Researcher: What surface of the target does the binder cover?

Modeller: The target is a CGNR zinc finger domain-containing protein from Euzebya. The surface combines a helix and the loop leaving it with nearby strands and an acidic, cysteine-containing loop.

Researcher: The target sequence is: MAPVGSSDVPRDFDAGTLCLQYLDAPEDPEDLSGWARTHLQVRDLLPLVDDERRDAQTLHDAVSRIAAMLVVGGAPSIGDIARLNRLADQPDLAPQVGAGGARGWPIEVSHGQVLATVARDAVLLVTDADHDRVRRCAAEDCDLVFLDTSRPGRRRWCSMSRCGNRAKVRAHRARASGPIHDVDDRPT

The starting design, a 66-residue minibinder, is: GAEEVARAIERFRRAAAAGASRETLEELAQEAAVSYLRNSRGKAGQPVFMELQRQLKELWRRYLAQ

Structure prediction before any mutation:
Amino acid sequence: MAPVGSSDVPRDFDAGTLCLQYLDAPEDPEDLSGWARTHLQVRDLLPLVDDERRDAQTLHDAVSRIAAMLVVGGAPSIGDIARLNRLADQPDLAPQVGAGGARGWPIEVSHGQVLATVARDAVLLVTDADHDRVRRCAAEDCDLVFLDTSRPGRRRWCSMSRCGNRAKVRAHRARASGPIHDVDDRPT
Amino acid sequence: GAEEVARAIERFRRAAAAGASRETLEELAQEAAVSYLRNSRGKAGQPVFMELQRQLKELWRRYLAQ
Repeated sequence: MAPVGSSDVPRDFDAGTLCLQYLDAPEDPEDLSGWARTHLQVRDLLPLVDDERRDAQTLHDAVSRIAAMLVVGGAPSIGDIARLNRLADQPDLAPQVGAGGARGWPIEVSHGQVLATVARDAVLLVTDADHDRVRRCAAEDCDLVFLDTSRPGRRRWCSMSRCGNRAKVRAHRARASGPIHDVDDRPT
Repeated sequence: GAEEVARAIERFRRAAAAGASRETLEELAQEAAVSYLRNSRGKAGQPVFMELQRQLKELWRRYLAQ
């Protein structure tokens, strides 16, 4: 059985918005480069500095509490709003026009710019009318939180590739371990 | 587990009945929401946790969504 609150994130997990995706970023901010490359298409991160390490933790904790409030239909605390606004007010990732008209970022960016971009997404989530679609995965061994952007608004799992399939596998194993008929063992 | 969340909800209800300040109710609501998210890890689809979430939504709507 996987550990309670599995830290593994399915490769196809789409949290529906960047700030909820950030909740599952590596706990050590030194390890954020892979996450930023994957979810923001950042090419290079400048070295992490002490203020950015603290800001990464502050942002993660604040968004975690904000997500908890949204899941229960509440609103963020005044303190978390202040923390979010402070981080969102920092320089973010500034889009560039690259070769051939492609959109991109500067080649080198700071952790602070990544964190500000995530924080601004959290501001947009909190102020969006759809914030009431923030949900927790229904699987027994998953703690992922996502914004349900589906048209029916009834998304239950973080991904079919993991938690949907795990539910199918458990149902199959339960049926396979159900009553064993004794037809072949019947005495004459 | 679910009992911890239920206790957090009961603390909110008692404070609301006693006329606690909005700031106090907001703090208790955040404590209950955090408790719910932590204690429902891997269990959010279970009926007891679905009911606890419904109660939290109702308390927020009734006392704090103004």

Modeller: All structures and outcomes here are computed, and none has been confirmed by experiment. Each candidate carries substitutions in the binder and is compared with the baseline, the best design so far.

Researcher: What about Q30P with Y36R, both in the binder's second helix?

Modeller: The starting design has no reliable placement on the target, so neither old residue has known partners. The candidate underperforms in silico and is dropped. Its placement is also uncertain, leaving no contacts to explain why.

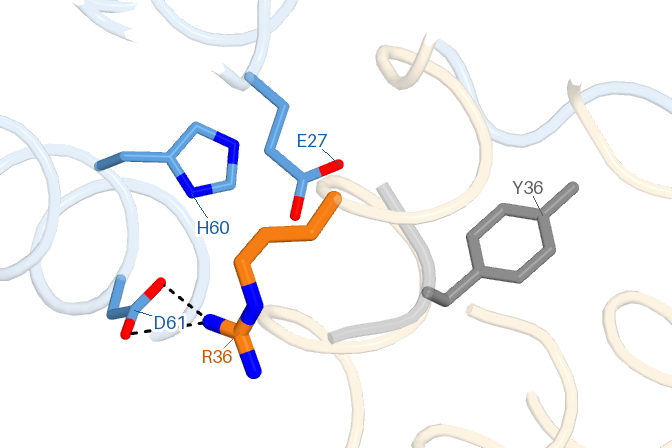
Y36R near target E27, H60 and D61, with the old binder laid onto the new pose; close-ups show old side chains in gray, new ones in orange and target residues in blue. Each close-up shows one of several predicted models, with close polar atoms joined by dashes; the description keeps to bonds found in a majority of the models.

Researcher: And Y36P with L37F, in the same helix?

Modeller: Again the old residues have no established contacts. The calculation favors this pair, which becomes the baseline. F37 lies against target P3, V4, A68, R136, D143 and V145, while P36 finds no consistent partner. The aromatic ring plausibly anchors the binder across these regions, though the two effects aren't separated.

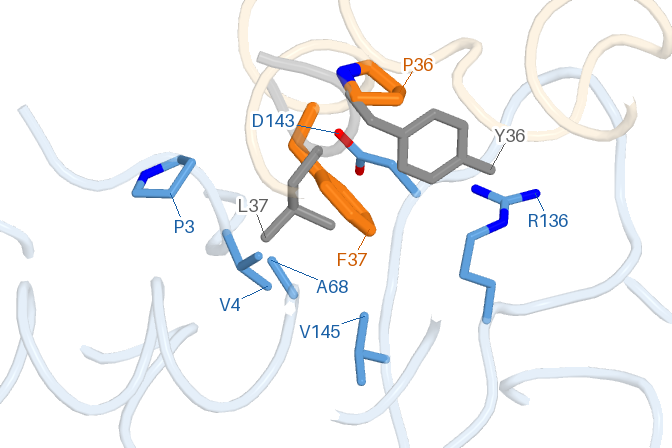
L37F and Y36P with target P3, V4, A68, R136, D143 and V145, the old binder laid onto the new pose.

Researcher: What happens with M50I and K57I in the third helix?

Modeller: M50 rests against target R136, and K57 against target V72. The pair is predicted to weaken binding greatly, and the binder loses its defined position. Branched isoleucine may lack the reach of these long, flexible side chains, but either substitution could be responsible.

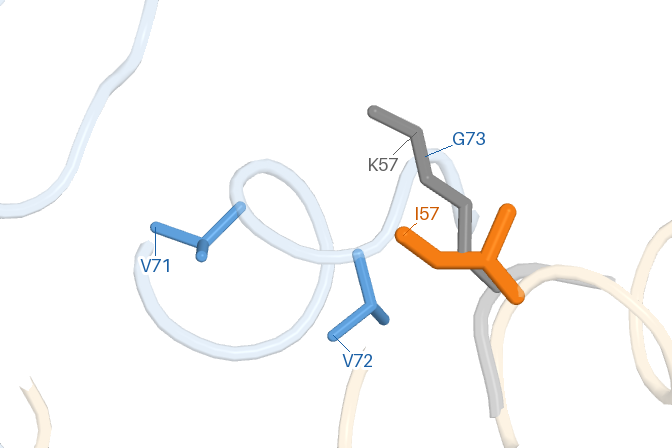
K57I near target V71, V72 and G73, with the variant laid onto the earlier pose.

Researcher: How does Q30E fare?

Modeller: Q30, in the second helix, contacts target R65 and M69. Glutamate is strongly disfavored by the calculation, with no dependable pose remaining. Its shape is nearly the same, so charge or altered hydrogen bonding is the likely problem, despite the neighboring arginine.

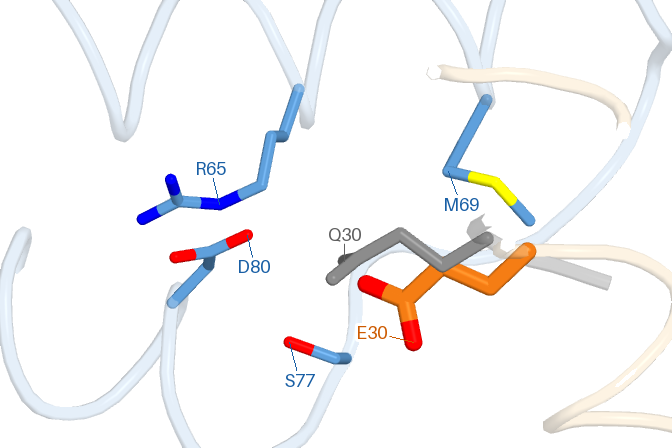
Q30E with target R65, M69, S77 and D80.

Researcher: And A29L, one position earlier?

Modeller: A29 only grazes target M69. Leucine is predicted to be highly deleterious, and the complex becomes uncertain. A larger nonpolar group beside methionine is chemically reasonable, and the contacts don't explain this result.

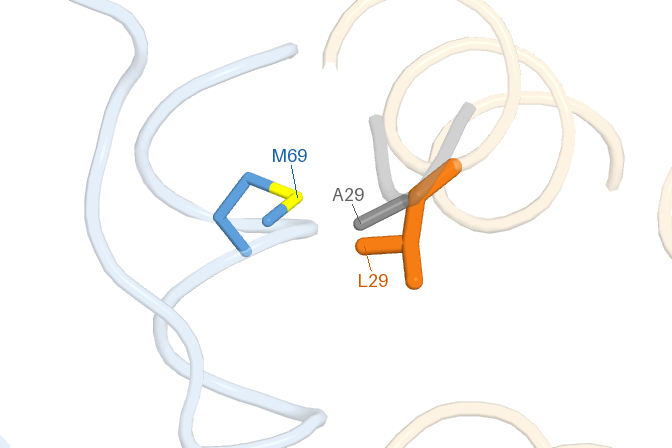
A29L beside target M69.

Researcher: What about F37V with G42H?

Modeller: F37 touches a broad patch including target A68, R136 and V145. G42, in the loop after the second helix, makes a backbone hydrogen bond with the backbone of target C142. This candidate underperforms badly in silico and has no trustworthy placement. Valine offers much less surface, and histidine may restrict a turn that glycine allows; either could matter.

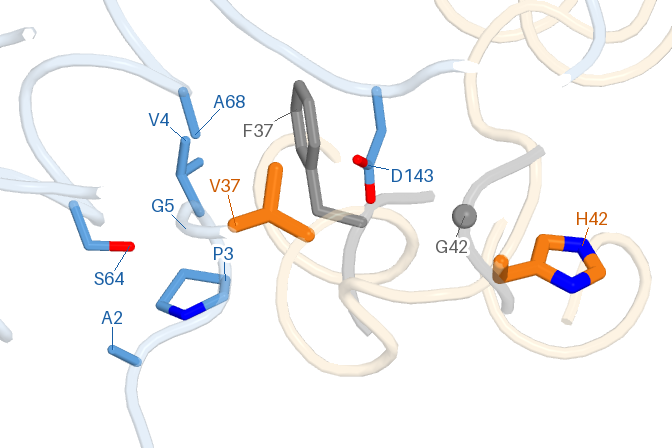
F37V and G42H near target P3, V4, S64, A68 and D143, with the variant laid onto the earlier pose.

Researcher: What does A33E do?

Modeller: A33, in the second helix, sits against target A68 and M69. The substitution is predicted to weaken binding sharply, leaving the pose unresolved. A larger, charged side chain probably fits poorly against this close, nonpolar surface.

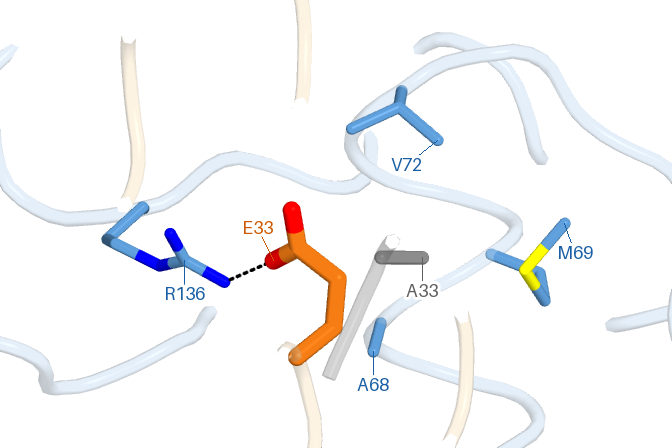
A33E with target A68, M69, V72 and R136.

Researcher: How about F37Y with Q53Y?

Modeller: F37 holds its broad patch, while Q53, in the third helix, touches target V72 and hydrogen bonds to target R136. The calculation disfavors the pair. Y37 merely brushes R136, and Y53 contacts V72 and R136 without the hydrogen bond. Binder G42 gains a backbone bond to target D141, but binder Q30, V34 and A44 lose their links to target R65, P3 and R136, respectively. The added hydroxyl at 37 may dislodge the ring, though it isn't tested alone.

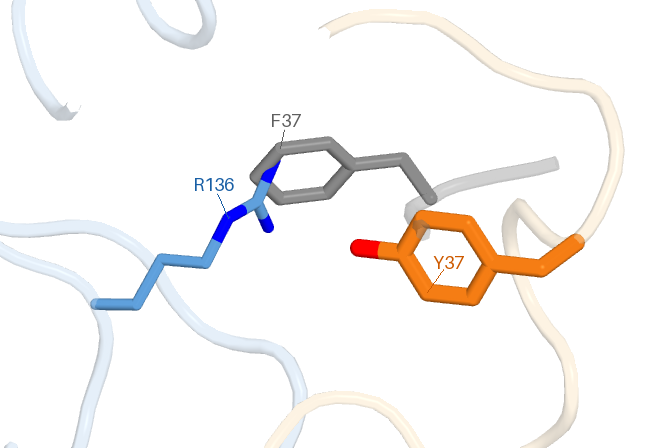
F37Y beside target R136, with the old binder laid onto the new pose.

Researcher: And Q30Y?

Modeller: This replaces the glutamine lying against target R65 and M69. A large loss of binding is predicted, with no settled pose. Since glutamate also fares poorly, the position may prefer a slim, neutral polar side chain.

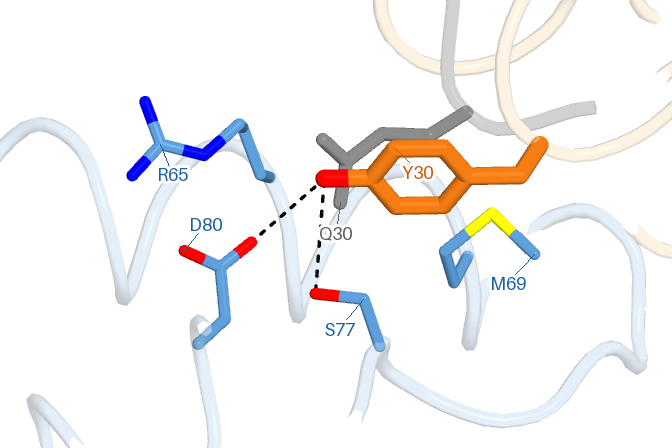
Q30Y with target R65, M69, S77 and D80.

Researcher: What about M50F by itself?

Modeller: M50 leans on target R136. Phenylalanine is heavily disfavored by the calculation, and the binder can't be placed reliably. Aromatic rings can stack with arginine, but here a rigid ring may fit less well than flexible methionine, as may the isoleucine tried earlier.

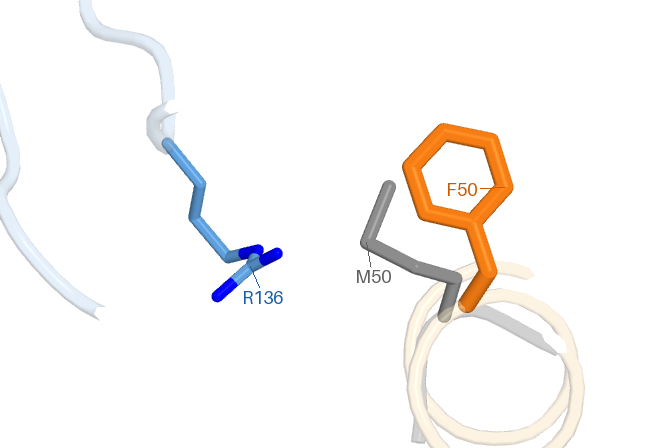
M50F beside target R136, with the variant laid onto the earlier pose.

Researcher: How do A44S and Q53N work out together?

Modeller: Both old residues hydrogen bond to target R136, with A44 using its backbone in the binder's loop. Q53 also touches target V72. The pair is predicted to be very deleterious, and no clear pose survives. Asparagine may fall short of glutamine's partners, or serine may disturb the loop.

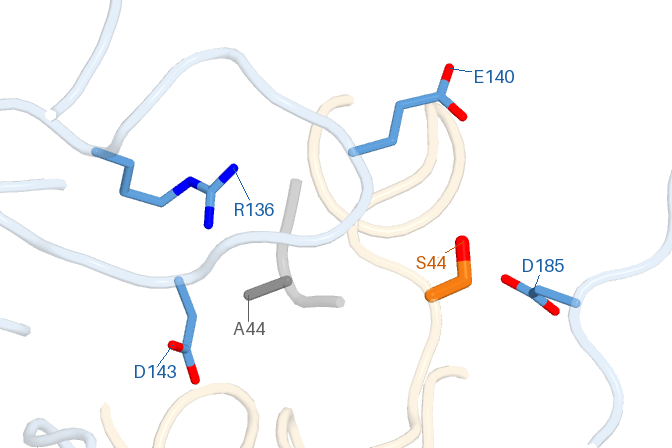
A44S near target R136, E140, D143 and D185, with the variant laid onto the earlier pose.

Researcher: And L56I with W60L, in the third helix?

Modeller: L56 contacts target V72, and W60 covers target M69, G74 and A75. The candidate underperforms by a wide margin in silico, with its placement in doubt. Leucine probably can't replace tryptophan's flat surface over that loop, although isoleucine's branching at 56 could also contribute.

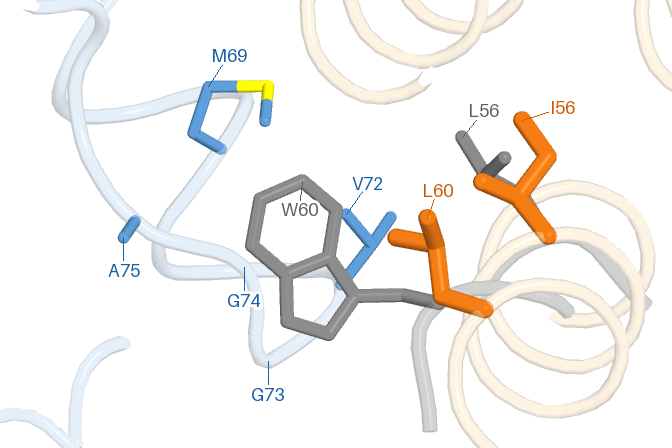
W60L and L56I with target M69, V72, G73, G74 and A75, the variant laid onto the earlier pose.

Researcher: What about A44V?

Modeller: A44 supplies that backbone hydrogen bond to target R136. Valine is predicted to weaken binding severely, and the pose is no longer credible. It has the same backbone atoms, so the extra bulk may crowd the target or reshape the loop. The serine result is compatible with a preference for alanine's small methyl group.

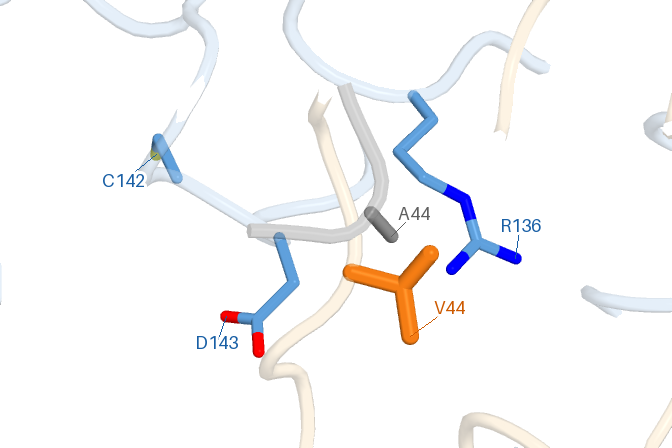
A44V with target R136, C142 and D143.

Researcher: How does F37L with M50A compare?

Modeller: Both old residues touch target R136, with F37 also covering the rest of its patch. This candidate is disfavored by the calculation. L37 contacts target S64 instead, A50 hardly reaches R136, and binder Q30 and V34 lose target R65 and P3. Reduced packing is the likely cost. Every replacement of F37 has come in a pair, but together they suggest that its ring matters.

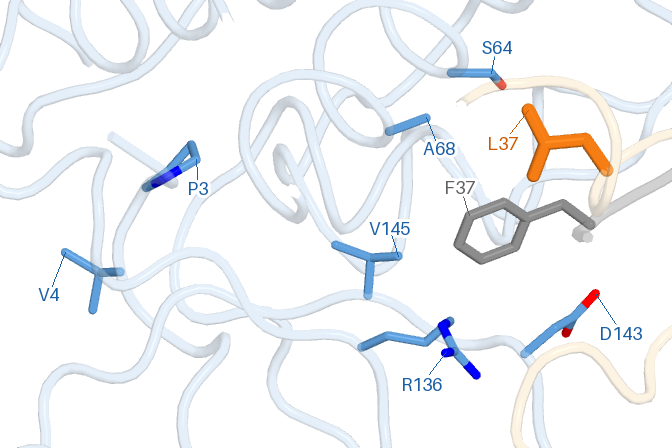
F37L with target P3, V4, S64, A68, R136, D143 and V145.

Researcher: And A29F with Q53Y?

Modeller: A29 has only its faint contact with target M69, while Q53 touches target V72 and hydrogen bonds to target R136. The pair outperforms the baseline in silico and replaces it. F29 lies against M69 and V72, and Y53 against V72 and R136. Binder G42 gains a backbone hydrogen bond to target D143, and binder W60 reaches target G73. Binder A33 loosens from target A68 and M69, and binder V34 leaves target P3.

The rings plausibly enclose V72 better, though neither earns the credit alone. Given the leucine result, size alone can't explain position 29; shape or the accompanying Y53 may matter. Y53's presence here also points toward F37Y as the liability in their earlier pairing.

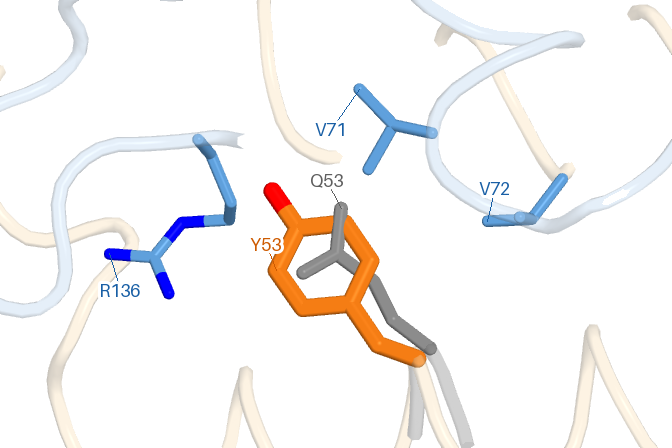
Q53Y with target V71, V72 and R136.

Researcher: What about A33V with R41L?

Modeller: A33 now lightly touches target A68, M69 and V72, and R41, in the binder's loop, skims target D143. The prediction is strongly deleterious, with no reliable pose. Valine, like glutamate, may be too large at 33, but losing a positive charge beside the acidic loop could also hurt.

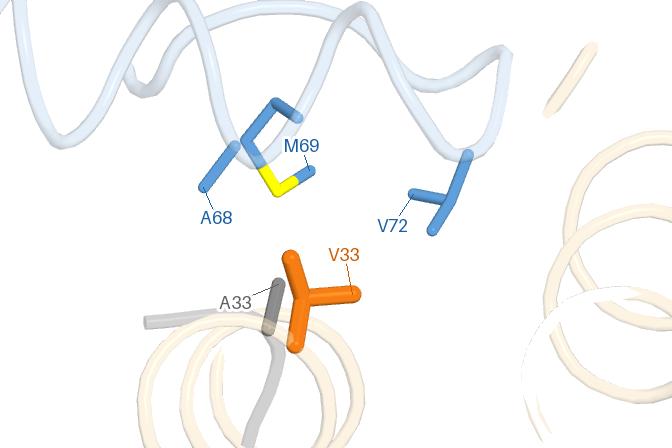
A33V with target A68, M69 and V72.

Researcher: And P36Y?

Modeller: P36, in the second helix, has no lasting contact with the target. Tyrosine is predicted to strengthen binding greatly, and this candidate becomes the baseline. Y36 rests on target V72 and the pose shifts. Binder F37 gains target A67 and V71, plus a backbone hydrogen bond to target R136. The hydrogen bonds from binder Q30 to target S77 and binder G42 to target D143 disappear, as does binder Y53's contact with R136.

Tyrosine probably helps both by covering V72 and by restoring the helical backbone hydrogen bond that proline can't donate. This reversal also suggests that L37F drove the earlier gain.

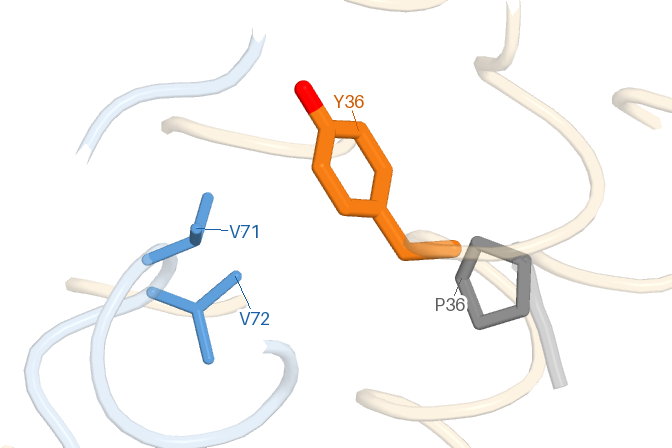
P36Y with target V71 and V72.

Researcher: Which design is best overall?

Modeller: That last candidate, which keeps A29F, L37F and Q53Y and has its original Y36 back. It far outperforms the starting design in silico, and its interface is predicted with confidence.

Its sequence is: GAEEVARAIERFRRAAAAGASRETLEELFQEAAVSYFRNSRGKAGQPVFMELYRQLKELWRRYLAQ

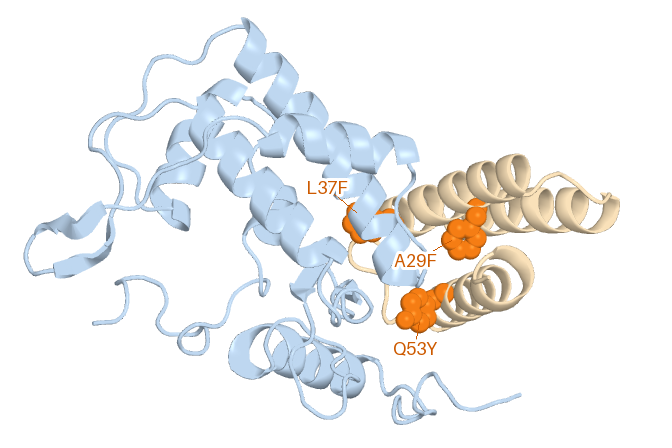
The final complex, with the target in pale blue, the binder in pale orange and side chains that differ from the start as orange spheres.

Researcher: So what does this target want from a binder?

Modeller: The predictions favor aromatic and nonpolar cover around target M69, V71 and V72. Binder F29, Y36 and Y53 surround V72, joined by L56 and K57, the latter presumably through its hydrocarbon stem. Phenylalanine at 37 bridges target A67, A68 and V71 to R136 and V145. Tryptophan at 60 covers M69 and the target's G73 to A75 loop, hydrogen bonding to the G73 backbone.

Smaller residues are favored elsewhere: alanine at 33 against target M69, neutral glutamine at 30 beside it, and alanine at 44 against target R136. Binder glycines 42 and 45 make backbone hydrogen bonds with the target's loop, the first to D141 and C142 and the second to A138. Binder R41 touches target D143 but lies near the like charge of R136, so its value is uncertain.

The calculations argue against proline at 36, glutamate at 30 or 33, leucine at 29, and extra bulk at 30, 33, 44 or 50. Less directly, since those substitutions came in pairs, they discourage replacing F37 or W60.